A binder at this site on EthD, the ethyl tert-butyl ether degradation protein from Variovorax, faced a mixed chemical problem. It had to meet a helical surface rich in charged side chains, together with a neighbouring loop and strand that offered both nonpolar groups and backbone hydrogen-bonding partners. The structures and binding effects described here were computed rather than measured, and may be mistaken.

Target sequence: MIKVSVMYPYAAGARFDHAYYRERHMPMMKRLLGAACLYYMVDKGISGRGVGTDPAYIAKCDFVCTSVDAYRAASAQHQEEIRGDIANYTDIQPMVQISEVVVERSEV

Starting nanobody (VHH) sequence: EVQLVESGGGLVQPGGSLRLSCAASGVDARNAVMGWFRQAPGKGREFVATHFITRDGDRTNYADSVKGRFTISRDNAGNSVYLQMNSLRAEDTAVYYCLFIGESSNEYQPYAYYWGQGTQVTVSS

Modelled complex:
Amino acid sequence: MIKVSVMYPYAAGARFDHAYYRERHMPMMKRLLGAACLYYMVDKGISGRGVGTDPAYIAKCDFVCTSVDAYRAASAQHQEEIRGDIANYTDIQPMVQISEVVVERSEV
Amino acid sequence: EVQLVESGGGLVQPGGSLRLSCAASGVDARNAVMGWFRQAPGKGREFVATHFITRDGDRTNYADSVKGRFTISRDNAGNSVYLQMNSLRAEDTAVYYCLFIGESSNEYQPYAYYWGQGTQVTVSS
């Protein structure tokens, strides 16, 4: 089980439409990824570690997927639609990382 | 290196029309998103319109403020994007920037963003 993280670096004055991202872009992504994506999370940045600081990322998401190959195969079929939707919610260049999920949920 | 050349700005009366052009060079633009943002004095950049090409045809998106008045299109080769602006209003006065979003060779950033220098549109009687 792997995770694909998409992170939007904070920049003063940059545009990020959180409502569009949450309500339009992310549901589209889940539909396009289909069975490759088990679930996703969407985060709105609050701050860095210090009180009153700007967050490192204004927003990020995580797609939890069955495998890297499944994610890449599904997303490759739809790159035009995915890329075409970005300007609707942001002018920020995202950063992407693919990770193995080593611990999904800690013991209580 | 991608270069963007904007043209077609100018002064026009309310209700008039202008056509903006943006030509991309140094890259195959067929797989790119191309579009327009605008910035009025003292305001942030505002989305205007985008155009991209898929296997099923063209896709366009418009800001609500310009729907029905502005039309975005791409030339046959795909390297130029146009914005036909009709029924212009004073609130359309801004610097209009061409945006190009293409594929990136950067292993951590999936997209490459390029902006034009801007072209002034002034709507005044």
């Amino acid at each position: 089980m792997i995770k694909v993280s998409v992170m939007y670096p904070y920049a003063a004055g940059a545009r990020f439409d959180h409502a569009y991202y949450r309500e339009r872009h992310m549901p589209m992504m889940k539909r396009l990824l289909g069975a490759a994506c088990l679930y996703y999370m969407v985060d709105k940045g609050i701050s860095g570690r210090g009180v009153g600081t700007d967050p490192a990322y204004i927003a990020k998401c995580d797609f939890v997927c069955t495998s890297v190959d499944a994610y890449r195969a599904a997303s490759a079929q739809h790159q035009e639609e995915i890329r075409g939707d970005i300007a609707n919610y942001t002018d920020i260049q995202p950063m992407v990382q693919i990770s193995e999920v080593v611990v999904e949920r800690s013991e209580v | 290196e991608v270069q963007l050349v904007e043209s077609g700005g100018g002064l026009v009366q309310p209700g008039g029309s202008l056509r903006l052009s943006c030509a991309a060079s140094g890259v195959d633009a067929r797989n790119a998103v191309m579009g327009w943002f605008r910035q009025a004095p003292g305001k942030g950049r505002e989305f205007v319109a985008t155009h991209f090409i898929t296997r099923d045809g063209d896709r366009t998106n418009y800001a609500d403020s310009v729907k029905g008045r502005f039309t975005i299109s791409r030339d046959n080769a795909g390297n130029s994007v146009y914005l036909q602006m009709n029924s212009l209003r004073a609130e359309d006065t801004a610097v209009y920037y061409c945006l190009f979003i293409g594929e990136s060779s950067n292993e951590y950033q999936p997209y490459a963003y390029y902006w034009g220098q801007g072209t002034q549109v002034t709507v005044s009687s």

Numbering is sequential along each chain, not by an antibody scheme. Initially, the binder's CDR1 and CDR2 faced the target helix around Glu80 to Gly84, its CDR3 reached from Arg83 to Val96, and its framework met Ala87, Asn88 and Asp91. Every substitution was made in the binder, on the running best.

## Mutant 1

Changing Tyr113 to Phe in CDR3 strengthened predicted binding. The tyrosine had hydrogen-bonded to the backbone of target Ile92. Phenylalanine gave up that bond, stayed against target Asp91 and Gln93, reached Ile86 and made a backbone hydrogen bond to Gln93. A wholly nonpolar ring may have settled better beside the isoleucine. This became the running best.

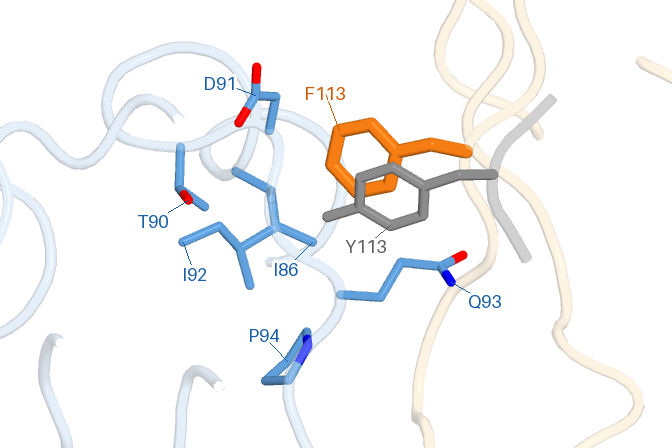
Tyr113 to Phe near target Ile86, Asp91, Ile92 and Gln93, with the old side chain gray, the new one orange and target residues blue. These views use one predicted model apiece and draw its polar contacts as dashes; the text follows the consensus of the predictions, so the two can differ.

## Mutant 2

Phe52 to Tyr, in CDR2, left predicted binding about the same. The ring added target Glu81 to its contacts with Glu80 and Gly84, but binder Arg55 and Phe113 lost their hydrogen bonds, perhaps offsetting any gain. It was not kept.

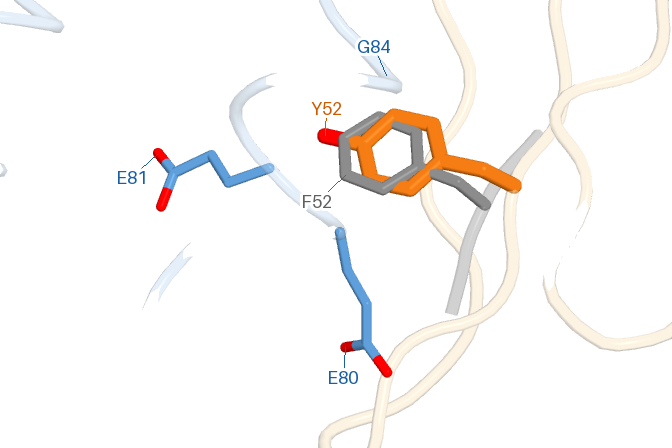
Phe52 to Tyr beside target Glu80, Glu81 and Gly84.

## Mutant 3

Ile53 to Phe in CDR2, with Ile101 to Val in CDR3, ranked about level and was set aside. Either residue at 53 only grazed target Glu80. Isoleucine at 101 had rested against target Arg83, whereas the shorter valine just brushed Arg83 and Ile86.

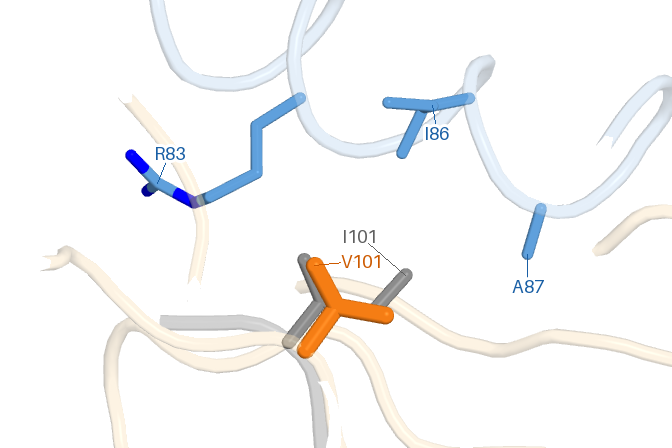
Ile101 to Val near target Arg83, Ile86 and Ala87.

## Mutant 4

Glu103 to Trp and Tyr111 to Gln, both in CDR3, were predicted to weaken binding greatly. Glu103 had formed a salt bridge with target Arg83, and Tyr111 had lain against Arg83 and Ile86. The mutant could not be placed reliably, so its contacts were unknown. Losing both partners of the arginine was a plausible cause, and the pair was dropped.

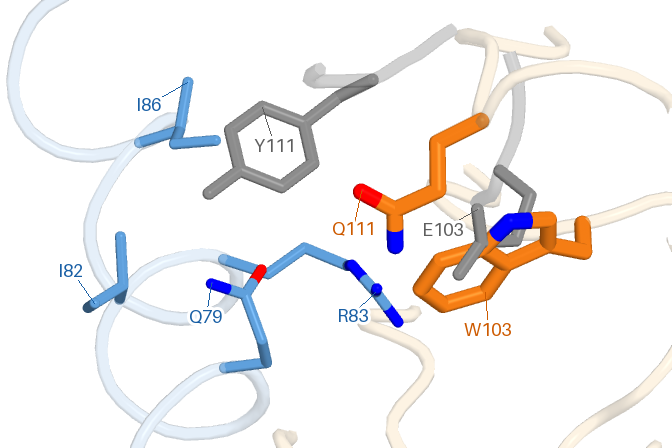
Tyr111 to Gln and Glu103 to Trp, laid onto the earlier design's pose, near target Arg83 and Ile86.

## Mutant 5

The CDR3 pair Tyr108 to Arg and Phe113 to Ile ranked far worse and was discarded. Tyr108 had touched target Met95 and paired backbone to backbone with Val96, while Phe113 had met Ile86, Asp91 and Gln93. No trustworthy binding arrangement emerged, and neither substitution could be blamed individually.

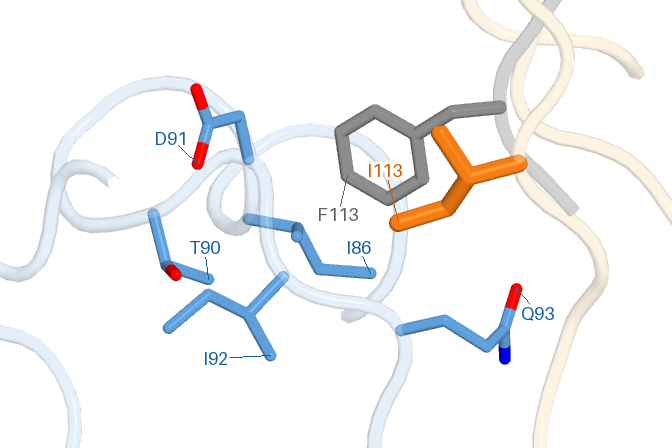
Phe113 to Ile near target Ile86, Asp91 and Gln93.

## Mutant 6

With Tyr111 to Thr alone, predicted binding was essentially unchanged. The ring's contacts with target Arg83 and Ile86 gave way to a backbone hydrogen bond to Gln93. A small neutral residue thus appeared tolerable here, although it was not adopted.

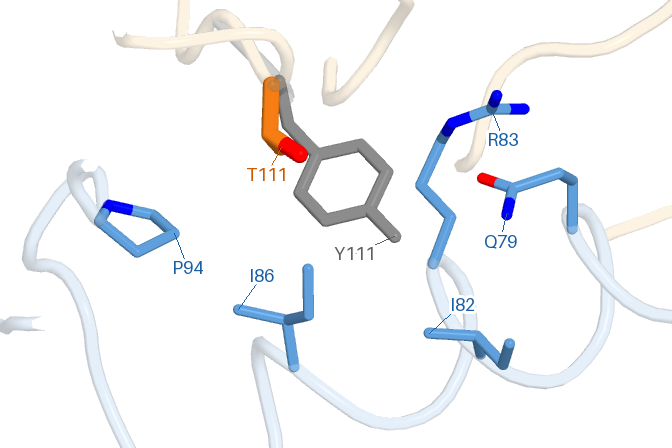
Tyr111 to Thr near target Arg83, Ile86 and Pro94.

## Mutant 7

Combining Phe52 to Tyr with Tyr111 to Phe was expected neither to help nor to hurt. Tyr52 again reached target Glu81. Phe111 left target Arg83, held Ile86, and gained Pro94 and a backbone hydrogen bond to Gln93. Binder Arg55 and Gln109 lost contacts, and the running best stood.

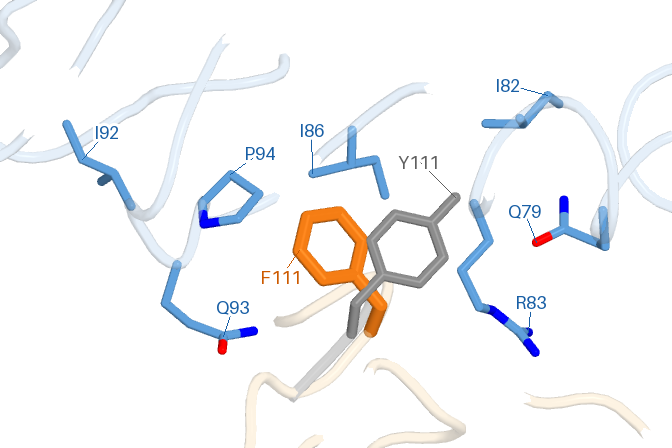
Tyr111 to Phe near target Arg83, Ile86, Gln93 and Pro94.

## Mutant 8

Phe52 to Gln ranked about the same and was not retained. Ring contacts with target Glu80 and Gly84 were exchanged for a hydrogen bond to the Glu80 backbone, suggesting that this polar stretch of helix accepted either kind of partner.

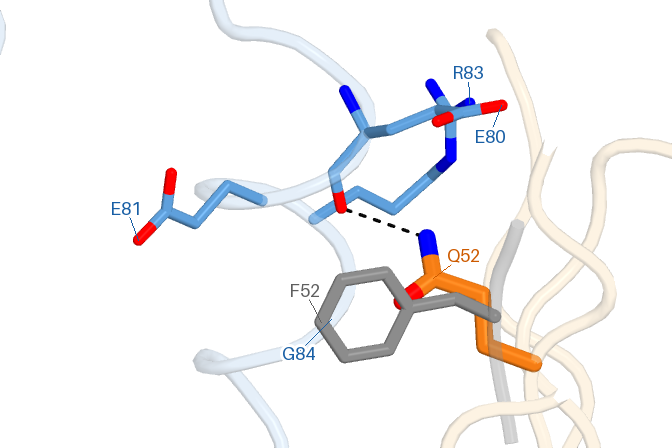
Phe52 to Gln beside target Glu80 and Gly84.

## Mutant 9

Predicted binding was stronger with Arg55 to Lys in CDR2 and Phe113 to Met, and both were carried forward. Lysine lost the arginine's hydrogen bond to the backbone of target Gln77 and found no stable partner. Methionine kept target Asp91 and the backbone bond to Gln93, but left Ile86. Binder Tyr111 meanwhile gained contact with Gln93 and a hydrogen bond to the Ile92 backbone. Flexible methionine may have let its neighbour settle, though neither substitution was isolated.

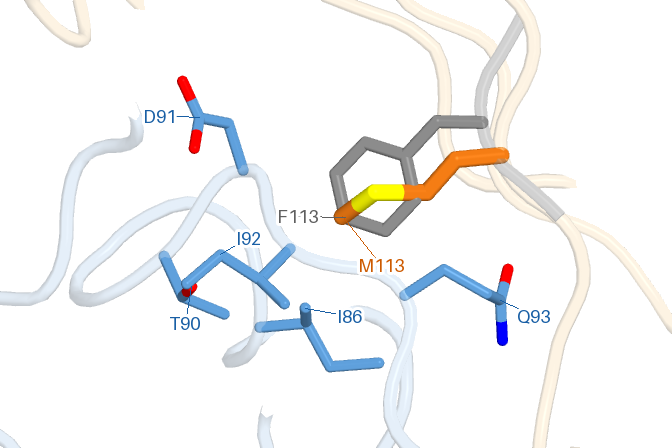
Phe113 to Met near target Ile86, Asp91, Ile92 and Gln93.

## Mutant 10

Ile101 to Gln with Gln109 to His, both in CDR3, ranked much worse. Gln101 traded contact with target Ile86 for contact and a hydrogen bond with Arg83. His109 kept target Gln93 and added Met95 and a hydrogen bond to the Pro94 backbone. However, binder Tyr111 lost its Ile92 bond, and Asn61 its bond to Gly84. The new polar contacts apparently did not repay these losses, and the pair was rejected.

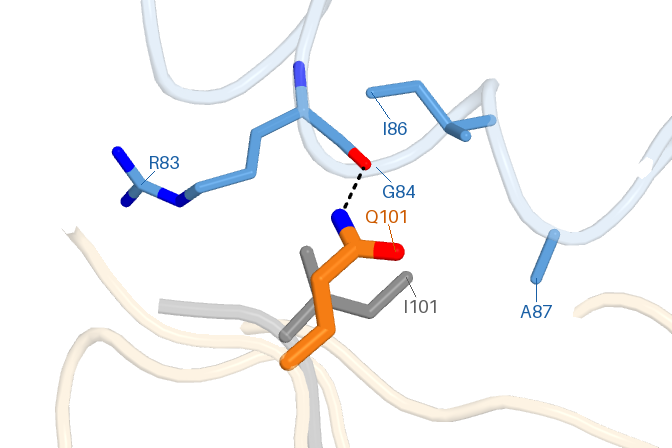
Ile101 to Gln near target Arg83, Ile86 and Ala87.

## Mutant 11

Pro110 to Ile, in CDR3, was predicted to weaken binding and was not kept. Isoleucine preserved contacts with target Pro94 and Val96 and added Val6, but binder Met113 lost its backbone bond to Gln93. Proline's rigid ring may have mattered more for loop shape than the extra nonpolar contact was worth.

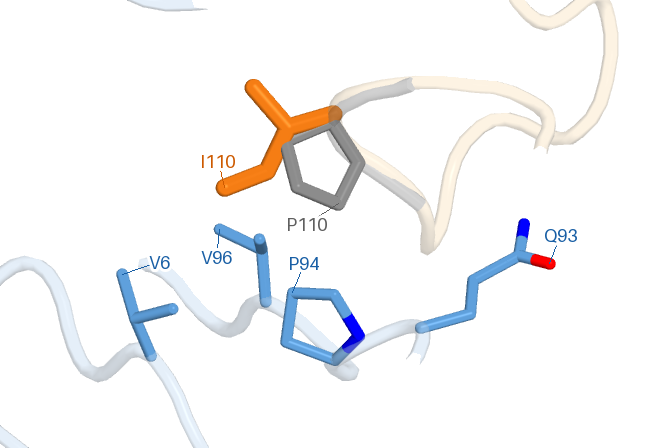
Pro110 to Ile near target Val6, Pro94 and Val96.

## Mutant 12

Tyr111 to Asp was expected to hurt considerably and was discarded. Aspartate formed a salt bridge with target Arg83 and still touched Ile86, but lost the tyrosine's contact with Pro94 and its bond to the Ile92 backbone. Since neutral threonine had been tolerated earlier, the likely cost was stripping water from a charge in a partly nonpolar spot.

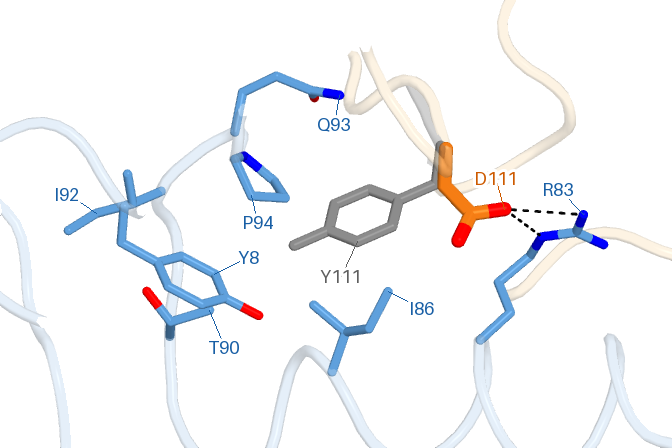
Tyr111 to Asp near target Arg83, Ile86, Ile92 and Pro94.

## Mutant 13

Predicted binding was far weaker after Gln109 to Ile and Tyr111 to Leu, so neither was retained. Ile109 met target Gln93 as glutamine had. Leu111 kept only target Ile86, losing Arg83, Pro94 and the hydrogen bonds to Ile92 and Gln93. That detachment from the loop may have been responsible, although position 109 could also have contributed.

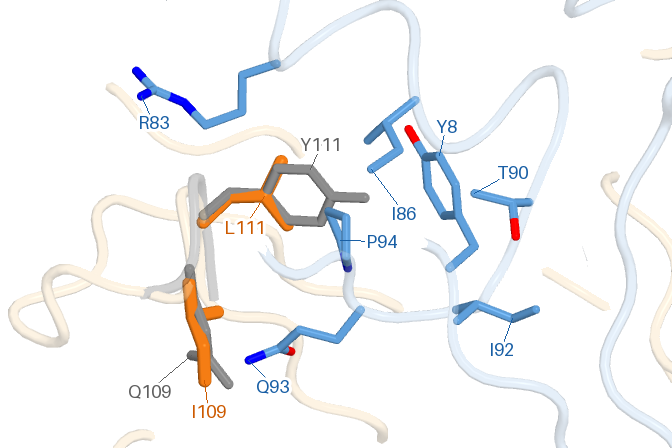
Tyr111 to Leu and Gln109 to Ile near target Ile86, Gln93 and Pro94.

## Mutant 14

Phe52 to Gln together with Tyr111 to Phe ranked better and became the running best. Gln52 replaced ring contacts with a hydrogen bond to the backbone of target Glu80. Phe111 gave up target Arg83 and the Ile92 bond, but held Ile86, Pro94 and the backbone bond to Gln93. Elsewhere, binder Lys55 bonded to Glu80 through its backbone, Ile101 reached Ala87 and Met113 reached Ile92, while Asn61 lost contacts. Both substitutions had appeared in earlier neutral mutants, so the gain probably depended on their combination or the changed background.

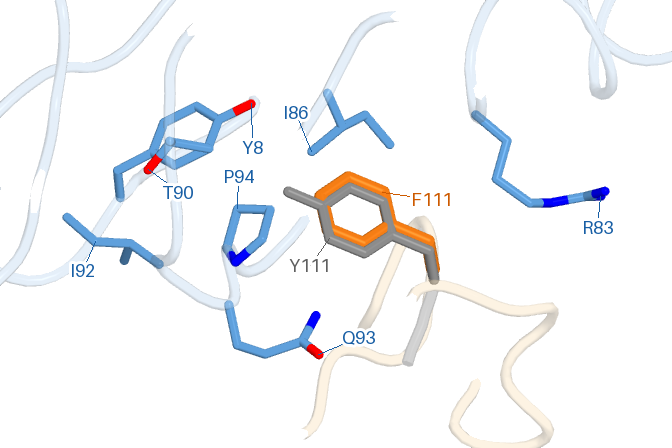
Tyr111 to Phe near target Ile86, Ile92, Gln93 and Pro94.

## Mutant 15

Asn31 to Ser in CDR1, with Thr54 to Ile in CDR2, made little difference to predicted binding and was left out. Position 31 still bonded to target Arg83 through its backbone, which serine could supply equally well, and position 54 still leaned on Glu80.

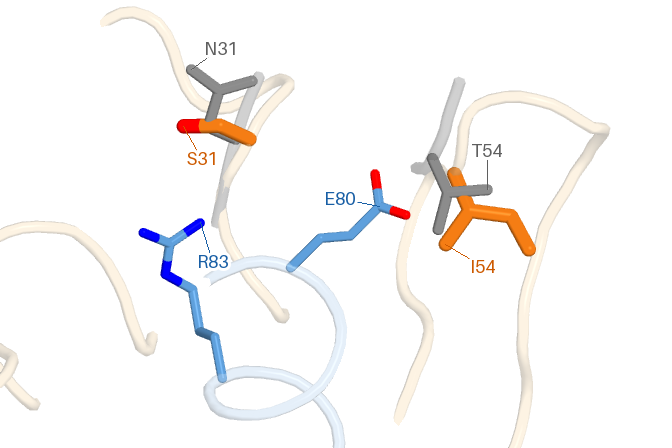
Asn31 to Ser and Thr54 to Ile beside target Glu80 and Arg83.

## Mutant 16

Asp58 to Val, in CDR2, ranked about level and was not adopted. Neither side chain engaged the target consistently, which probably explained why removing the charge mattered little.

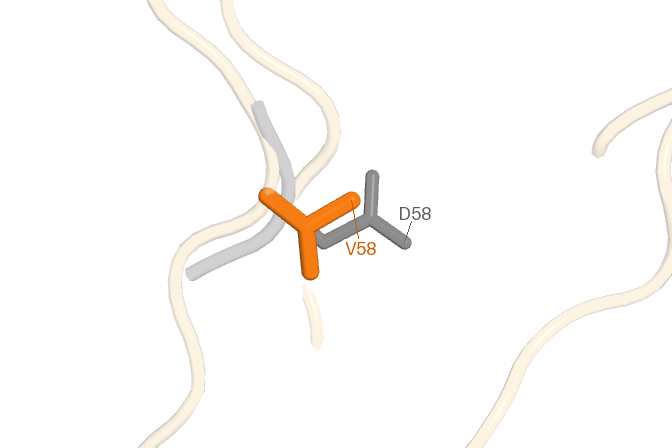
Asp58 to Val, with no target residue close enough to be drawn.

## Mutant 17

Thr54 to Ile on its own was predicted to leave binding much as before, and was not kept. Both branched side chains rested against target Glu80, so the hydroxyl appeared dispensable.

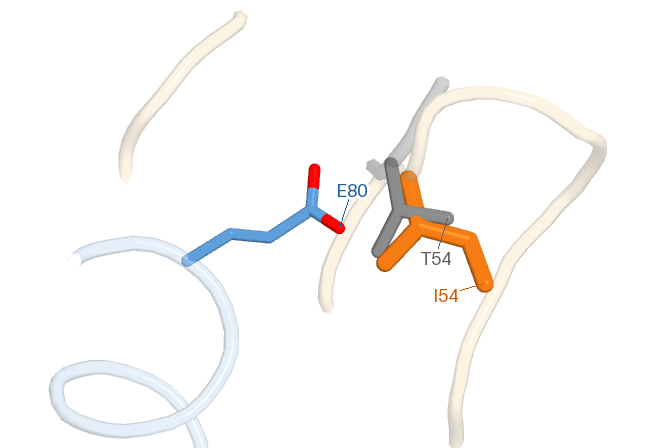
Thr54 to Ile beside target Glu80.

## Mutant 18

Gln52 to Tyr with Tyr108 to Asp ranked far worse and was rejected. Tyr52 lay against target Glu80 and Gly84 in place of the glutamine's hydrogen bond, and binder Thr54 and Lys55 lost Glu80. Asp108 scarcely reached target Val96, where tyrosine had paired backbone to backbone. Tyr52 had been tolerated earlier, which cast suspicion on Asp108 without isolating it.

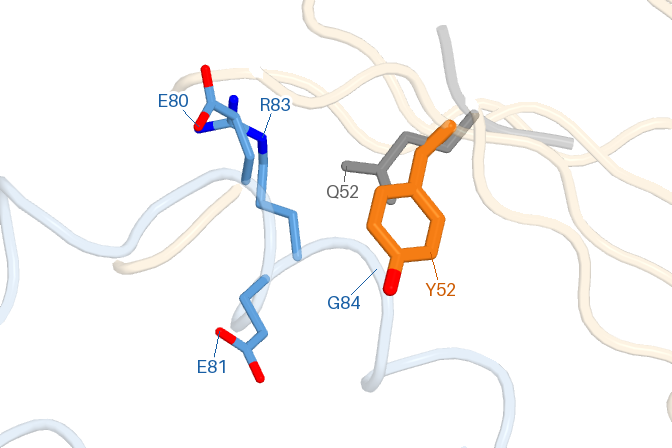
Gln52 to Tyr beside target Glu80, Arg83 and Gly84.

## The final design and the target's preferences

Mutant 14 was the best overall, carrying Phe52 to Gln, Arg55 to Lys, Tyr111 to Phe and Tyr113 to Met. It ranked far better than the start, and its interface was predicted with confidence.

Final sequence: EVQLVESGGGLVQPGGSLRLSCAASGVDARNAVMGWFRQAPGKGREFVATHQITKDGDRTNYADSVKGRFTISRDNAGNSVYLQMNSLRAEDTAVYYCLFIGESSNEYQPFAMYWGQGTQVTVSS

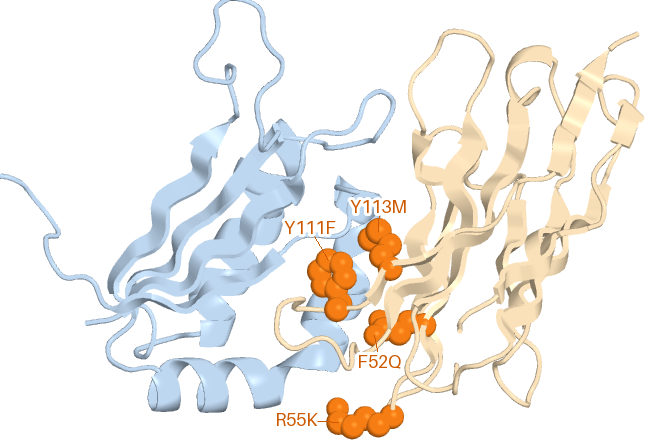
The whole final complex, with the target pale blue, the binder pale orange and side chains differing from the start as orange spheres.

The predictions favored a CDR3 held along the target's loop and strand by backbone hydrogen bonds, from binder Tyr108 to Val96 and from positions 111 and 113 to Gln93. Around these bonds they favored nonpolar side chains: Ile101 and Phe111 against target Ile86, rigid Pro110 against Pro94 and Val96, and Met or Phe at 113 beside Asp91.

At the helix, binder Gln52 supplied a hydrogen bond to target Glu80, though aromatic residues were also tolerated, and positions 31, 54 and 58 accepted the changes tried. Binder Glu103 and Arg45 formed salt bridges with target Arg83 and Asp91, while framework Phe37 and Phe47 covered Ala87; none of these was tested alone.

The clearest things to avoid were a negative charge at 111 and exchanging Pro110 for isoleucine. Charged residues at 108, glutamine at 101, tryptophan at 103 and replacements of Gln109 were also suspect, but occurred only in double mutants. Overall, the predictions did not favor an added salt bridge or hydrogen bond when it cost the existing fit of CDR3.